# Replacements in a minibinder for a PE domain-containing protein

The target is a PE domain-containing protein from Mycobacteriaceae.

Target sequence: MSADGYVSQIERVLSSAVSIFPDPSNSVEWVGFARPTIEAGPGGGGRLAEALDQSHAEYARMTAEAEVVHAAIRDAAQSAADSARQAAQDMSGIRDAAHSQGSAIMPSEDLANAEPHDLKLLVETMDSKLEAAQNVIASTRDQFEQAAARLRARL

Starting binder sequence: MKSKKSSKKKYKNRILSKFIKRRIRQRGKQIIDLKEEGPEELLNVVKAVLKIDISDEDAEILLQLMLILEQSMKKIKELKKELEEEEEEEEEEE

The two are predicted to dock like this:
Amino acid sequence: MSADGYVSQIERVLSSAVSIFPDPSNSVEWVGFARPTIEAGPGGGGRLAEALDQSHAEYARMTAEAEVVHAAIRDAAQSAADSARQAAQDMSGIRDAAHSQGSAIMPSEDLANAEPHDLKLLVETMDSKLEAAQNVIASTRDQFEQAAARLRARL
Amino acid sequence: MKSKKSSKKKYKNRILSKFIKRRIRQRGKQIIDLKEEGPEELLNVVKAVLKIDISDEDAEILLQLMLILEQSMKKIKELKKELEEEEEEEEEEE
């Protein structure tokens, strides 16, 4: 067993955790989902005649209801996608910190000759990074559950 | 003419290596357990909403979200498999 085996295993778990949330469109920023161009309001001087006022009011109500549904879907999807992007970024930072701090604690690859204090510090430091990763995932899971609840209200 | 100090240090570090591997496995399982329920639940709801009468624009939004969630589920399964394989390899080394 070498020092590379221990640190590499931790970095592998963190790298797998980074990839759990797909990189949104690779390096392309999430510009957000396009908002429909459908106007919610009436078409202005509704010259469909005043005799059709009831039909105009019904159309306006249906348009307003559709916009409420669209906003709920868009907001839930946007929130979930933003949370996935943020989690991927946070996990990448945790992985990079684990690598950098692991190298600082054990600049040599020889864990077999490491002093017990340095080995203990390495284990504690890597465990702290794994705990930070757990916290990122727990927060993202909560965001996904909130998005699911908002979408479920549309059923 | 064998070193006695080197043998004790190697044995001690082997014990520490097993402890570290077990800890990593435990944390990885905790990560997977935290992750699994959120994406699956949201994916199921997205699929259900796609079945009702919604606009084409809203369906496209949900299809994009579905792709993200399916990739997440796939990666969770892959991580689970890797951790189970590492657990079996660790037991064989004993």

Every structure and binding outcome here comes from computation rather than experiment.

## Trial 1: Asp58Tyr

How does Asp58Tyr rate against the baseline, for now the starting binder?

It is most likely very harmful to predicted binding. Asp58, in the binder's second helix, hydrogen-bonds to the target's His70 and lies against Ile73. With tyrosine, the binder cannot be placed reliably. A bulky ring probably substitutes poorly for a short hydrogen-bond acceptor, and the baseline stays.

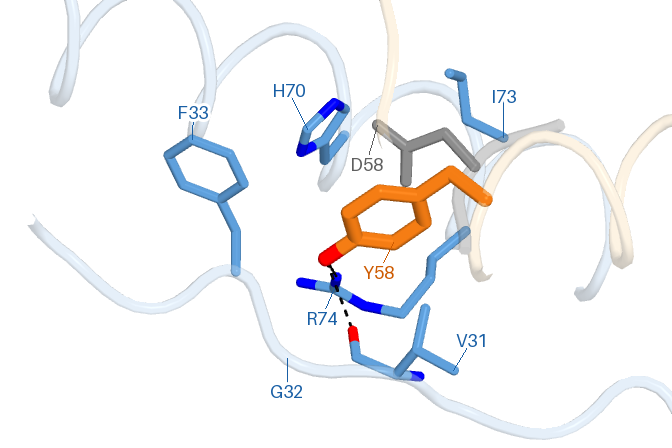
Asp58Tyr near the target's His70 and Ile73, with the old side chain gray, the new one orange and target residues blue. These views use one predicted model apiece and draw its polar contacts as dashes; only those that persist from model to model count as bonds in the text.

## Trial 2: Leu65Asn

Is Leu65Asn expected to increase affinity for the target?

No, a large decrease is expected. The binder's Leu65, also in the second helix, rests on the target's Ala77, while the variant has no dependable bound structure. An amide is probably costly to bury against this nonpolar spot. Leucine stays.

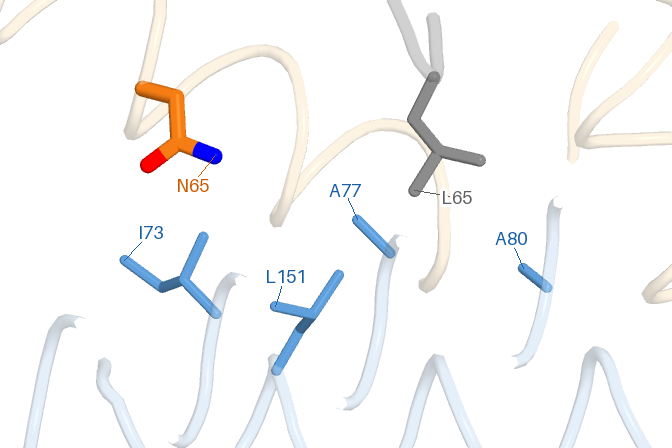
Leu65Asn, laid onto the baseline's pose, near the target's Ile73, Ala77 and Leu151.

## Trial 3: Arg27Lys + Asp58Ala + Ile68Val

Is my colleague right that Arg27Lys + Asp58Ala + Ile68Val binds more poorly than the baseline?

Yes, the prediction agrees. Arg27, in the binder's first helix, forms a salt bridge with the target's Asp127, hydrogen-bonds to Gln134 and touches Leu130. The binder's Ile68 meets the target's Pro22 and Trp30. Lysine offers fewer hydrogen bonds, valine less surface, and alanine no acceptor for the target's His70. The variant's position is uncertain and no single cause can be assigned. All three are dropped.

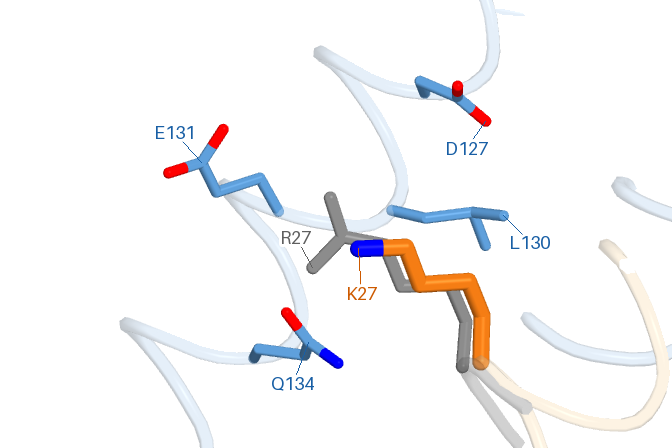
Arg27Lys near the target's Asp127, Leu130 and Gln134.

## Trial 4: Ser17Arg + Ile61Glu + Leu69Arg

May I ask whether Ser17Arg + Ile61Glu + Leu69Arg is bad news for binding?

Yes, it is predicted to be very bad news. The binder's Ser17 touches the target's Met1, Ile61 sits against its Phe33, and Leu69 grazes its Phe144. No trustworthy complex emerges for the variant. Placing three charges beside hydrophobic side chains plausibly explains this, though their shares are unknown. None is kept.

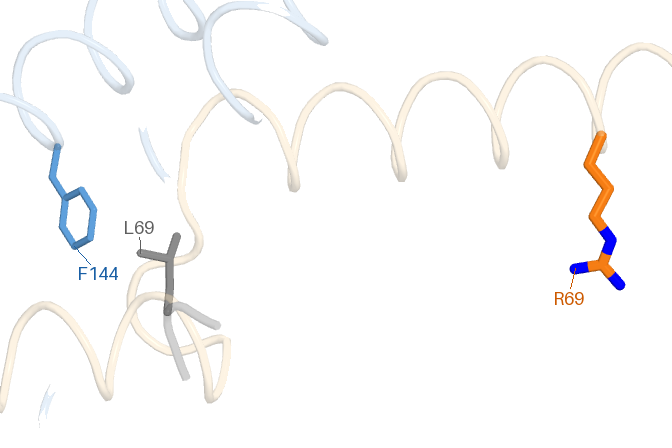
Leu69Arg, laid onto the baseline's pose, near the target's Phe144.

## Trial 5: Ile54Val

Is the binder worse after Ile54Val?

Yes, it is predicted to bind worse. Ile54, in the loop between the binder's helices, only brushes the target's Ile73, yet losing one carbon leaves the binding mode uncertain. So light a contact does not explain the result. Isoleucine stays.

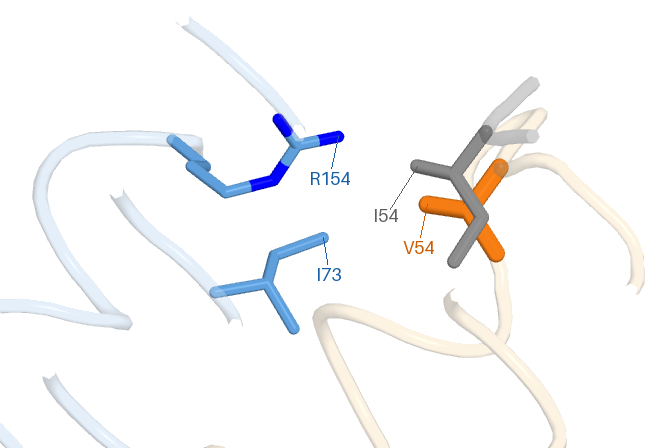
Ile54Val near the target's Ile73 and Arg154.

## Trial 6: Ile20Leu

How does Ile20Leu rate as a modification?

It is most likely beneficial to predicted binding. In the binder's first helix, Ile20 touches the target's Tyr6 and Val123, whereas leucine meets Met1, Tyr6 and Leu111. The binder's Ser17 also gains a hydrogen bond to the backbone of the target's Met1, while Lys9 loses some contact with its Asn113. Branching farther from the backbone may suit this hydrophobic patch. The variant becomes the baseline.

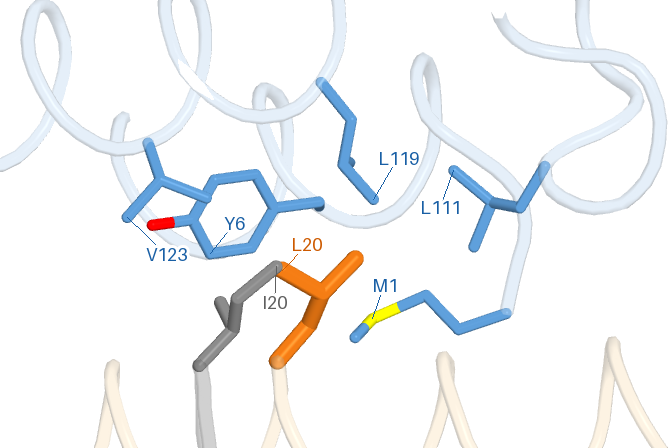
Ile20Leu among the target's Met1, Tyr6, Leu111 and Val123.

## Trial 7: Val45Ala

Should Val45Ala raise affinity?

Yes, an increase is expected. At binder position 45, both side chains touch the target's Ala148, Leu151 and Arg152. Nearby, the binder's Glu41 gains a backbone hydrogen bond with the target's Arg152 and Val49 reaches its Ile73, although Arg27 loses its salt bridge to the target's Asp127. A smaller side chain may let the helices settle closer. Alanine joins the baseline.

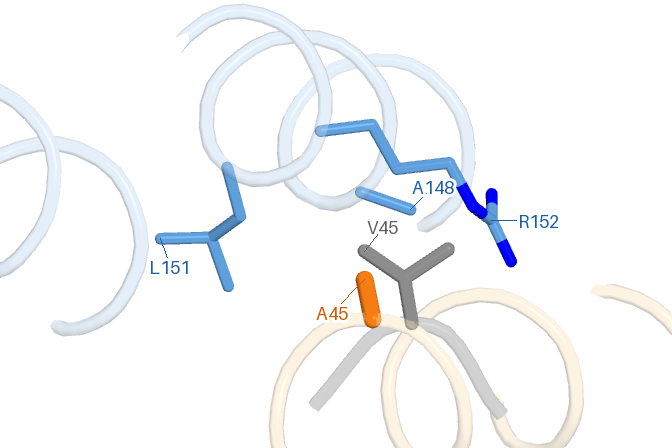
Val45Ala near the target's Ala148, Leu151 and Arg152.

## Trial 8: Asn13Lys + Asp33Ser + Leu34Ile

My colleague thinks Asn13Lys + Asp33Ser + Leu34Ile binds more poorly than the baseline; do you agree?

No, predicted binding is comparable. Binder position 13 touches the target's Ala112 either way, and position 33 has no lasting partner. Ile34 extends leucine's contact with the target's Gln134 to Ile137, Ala138 and Arg141, but the binder's Glu37 loses its salt bridge to Arg141 and Glu41 its backbone bond to Arg152. Gains and losses may cancel. The baseline is unchanged.

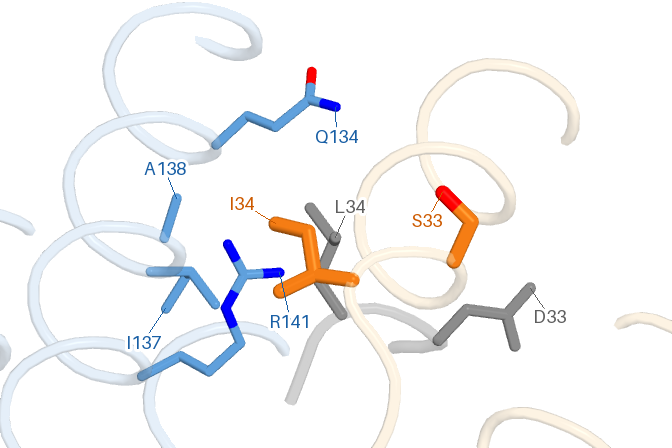
Leu34Ile and Asp33Ser near the target's Gln134, Ile137, Ala138 and Arg141.

## Trial 9: Glu41Trp + Ile61Trp + Ile68Met

Would Glu41Trp + Ile61Trp + Ile68Met be bad news for the binder?

Yes, modelled binding falls sharply. The binder's Trp41 touches the target's Arg152 but lacks glutamate's backbone hydrogen bond there and its contact with Glu145. Trp61 trades the target's Phe33 and Ile73 for Val28, Trp30 and Ala77, while Met68 retains Pro22. The large rings may fit poorly, but neither is tested alone. The set is discarded.

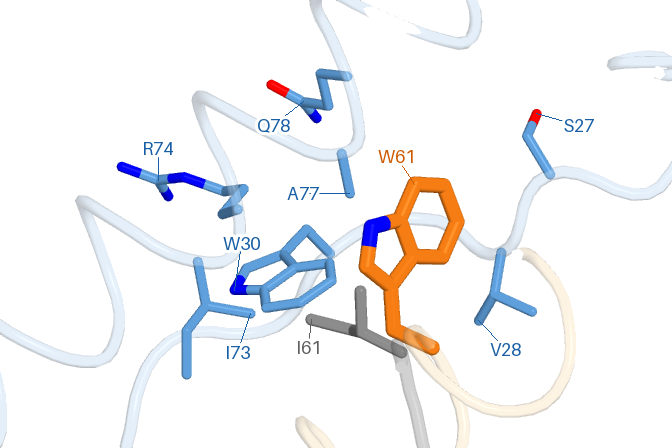
Ile61Trp near the target's Val28, Trp30, Ile73 and Ala77.

## Trial 10: Lys21Arg

Does Lys21Arg leave the binder worse than the baseline?

No, it is predicted to bind about the same. The binder's Lys21 skims the target's Met1 and Gln9. Arginine leans more firmly on Met1, but keeps the same charge and adds no salt bridge, which may be why little changes. Lysine remains.

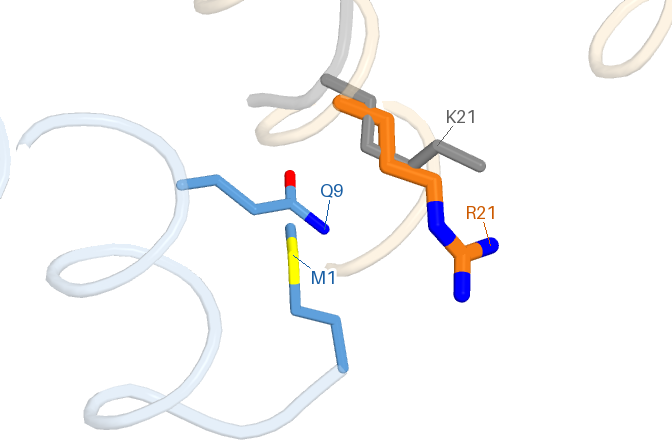
Lys21Arg near the target's Met1 and Gln9.

## Trial 11: Asn13Lys + Lys35Met

How would you rate Asn13Lys + Lys35Met?

It is most likely highly beneficial to predicted binding. The binder's Lys13 keeps asparagine's contact with the target's Ala112 and adds a salt bridge to Asp110. Lys35 lies against the target's Ile20, Phe21 and Ile137; methionine meets Ala17, Ile20 and Ile137 without bringing a charge into this greasy patch. The binder's Leu34 also reaches the target's Ile137 and Ala138, though some contacts elsewhere lapse.

Lys13 appeared in trial 8 without that salt bridge or a net gain. This hints at a role for methionine, but neither replacement is isolated. Both enter the baseline.

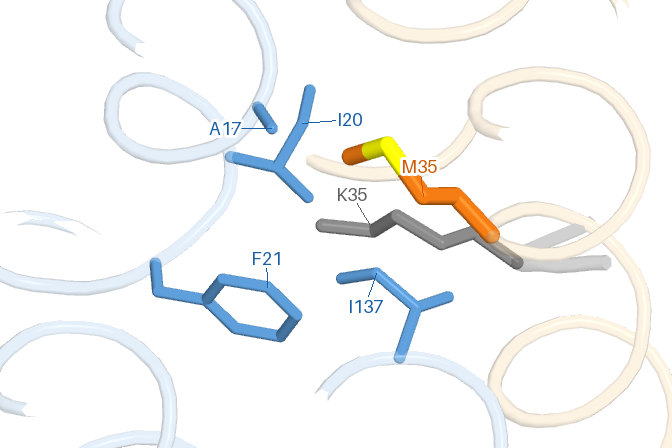
Lys35Met near the target's Ala17, Ile20, Phe21 and Ile137.

## Trial 12: Gly28Ala

Is Gly28Ala expected to strengthen binding?

No, little change is expected. Gly28, in the binder's first helix, hardly reaches the target's Val13. Alanine's methyl group makes the contact, but apparently adds too little to matter. Glycine stays.

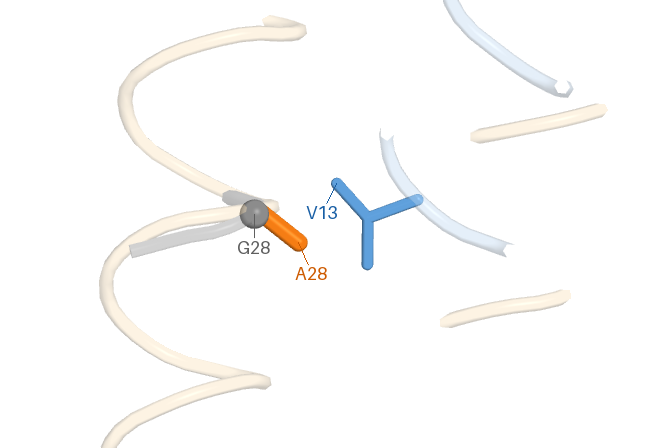
Gly28Ala near the target's Val13.

## Trial 13: Gln30Lys

Is it true, as my colleague suspects, that Gln30Lys weakens binding?

No, computed binding is comparable. The binder's Gln30 has only a faint contact with the target's Gln134. Lysine lies closer against it, but the binder's Arg27 loses its hydrogen bond to that same residue, perhaps an even trade. The replacement is not adopted.

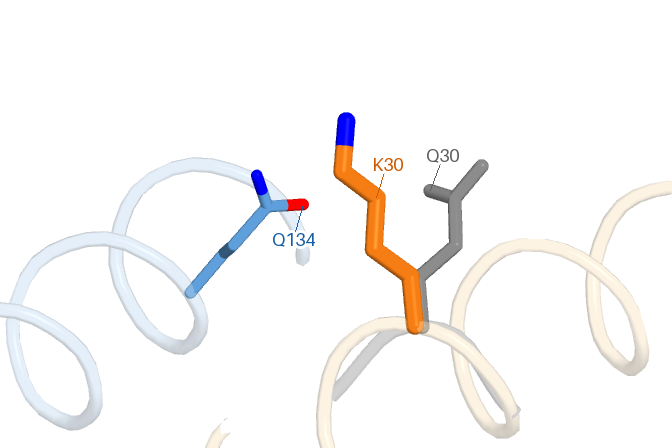
Gln30Lys near the target's Gln134.

## Trial 14: Ile32Phe + Pro39Val + Ser72Ala

If you don't mind my asking, is Ile32Phe + Pro39Val + Ser72Ala bad news?

No, it is predicted to be good news. The binder's Ile32 has no steady partner, whereas phenylalanine reaches the target's Ser16 and Ala17. Val39 keeps proline's contact with the target's Phe144 and adds Phe21. Ala72 also meets Phe21, where serine only grazed the target's Ile20. Fuller nonpolar coverage probably helps, though credit belongs to the group. All three are carried forward.

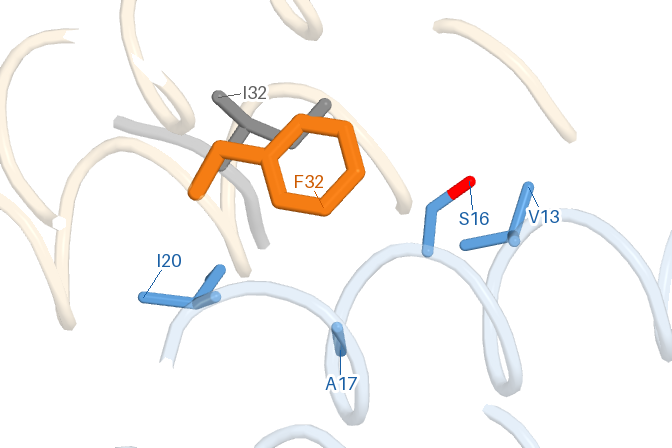
Ile32Phe near the target's Val13, Ser16, Ala17 and Ile20.

## Trial 15: Phe32Lys + Met35Phe + Ala45Val

Is the binder worse after Phe32Lys + Met35Phe + Ala45Val?

Yes, it is predicted to bind worse. The binder's Lys32 exchanges the ring's contact with the target's Ser16 and Ala17 for a hydrogen bond to Ser16. Phe35 and Val45 keep their predecessors' partners, while the binder's Glu41 now has an unfavorable like-charge approach to the target's Glu145. Restoring valine reverses trial 7 and may contribute, but the causes cannot be separated. The baseline holds.

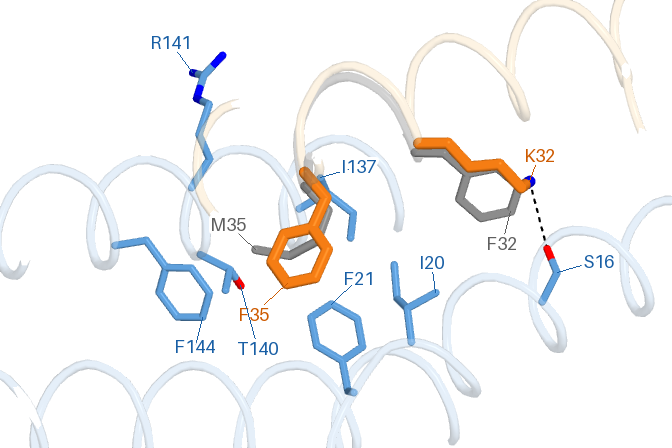
Met35Phe and Phe32Lys near the target's Ser16, Ile20, Phe21, Ile137 and Phe144.

## Trial 16: Gln30Glu + Ala72Gly

How does Gln30Glu + Ala72Gly rate?

It is most likely neutral for predicted binding. The binder's Glu30, like glutamine, only skirts the target's Gln134. Gly72 gives up alanine's contact with the target's Phe21 and just brushes its Ile20, suggesting that this methyl group is not essential. Neither is kept.

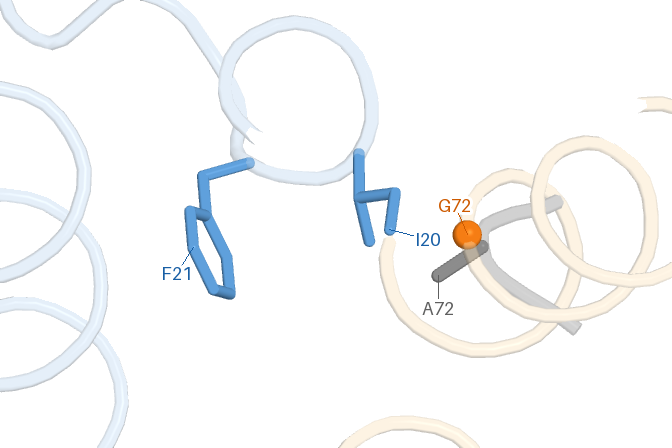
Ala72Gly near the target's Ile20 and Phe21.

## The overall best design

The design from trial 14 is predicted to bind far better than the starting binder. It carries Asn13Lys + Ile20Leu + Ile32Phe + Lys35Met + Pro39Val + Val45Ala + Ser72Ala.

Final binder sequence: MKSKKSSKKKYKKRILSKFLKRRIRQRGKQIFDLMEEGVEELLNAVKAVLKIDISDEDAEILLQLMLILEQAMKKIKELKKELEEEEEEEEEEE

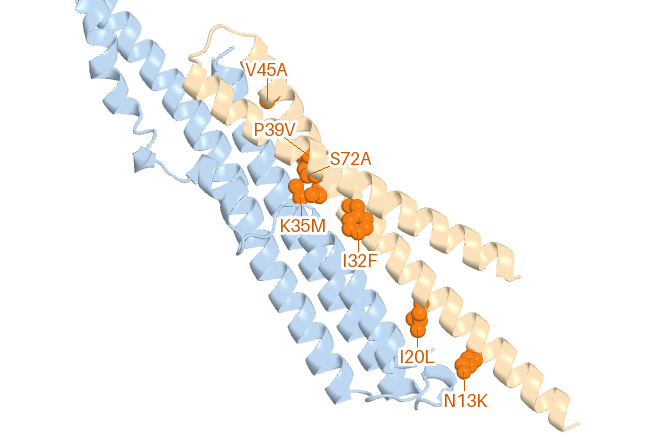
The whole final complex, with the target pale blue, the binder pale orange and side chains that differ from the start as orange spheres.

## What this target wants from a binder

The predictions favor well-fitted nonpolar side chains along both binder helices. In the first, Leu20 suits the patch around the target's Met1 and Tyr6, and a small Ala45 suits its Ala148, Leu151 and Arg152. Phe32, Met35 and Val39, each introduced within a group, cover the surface running from the target's Ser16 and Ala17 through Ile20 and Phe21 to Ile137 and Phe144. Along the loop and second helix, the predictions favor keeping the binder's Ile54 and Leu65 and, less certainly, Ile61 and Ile68.

Polar binder residues appear best placed opposite specific target partners: Asp58 with His70, Lys13 with Asp110, Arg23 with Asp127, Arg27 with Gln134, Glu37 with Arg141 and Glu41 with Arg152. Binder positions 21, 28, 30 and 72 tolerate the replacements tried against their baselines.

The predictions argue against tyrosine at binder position 58, asparagine at 65 and valine at 54. Combined trials also caution against charges facing hydrophobic patches and tryptophans at 41 and 61. An added contact alone does not ensure better predicted binding.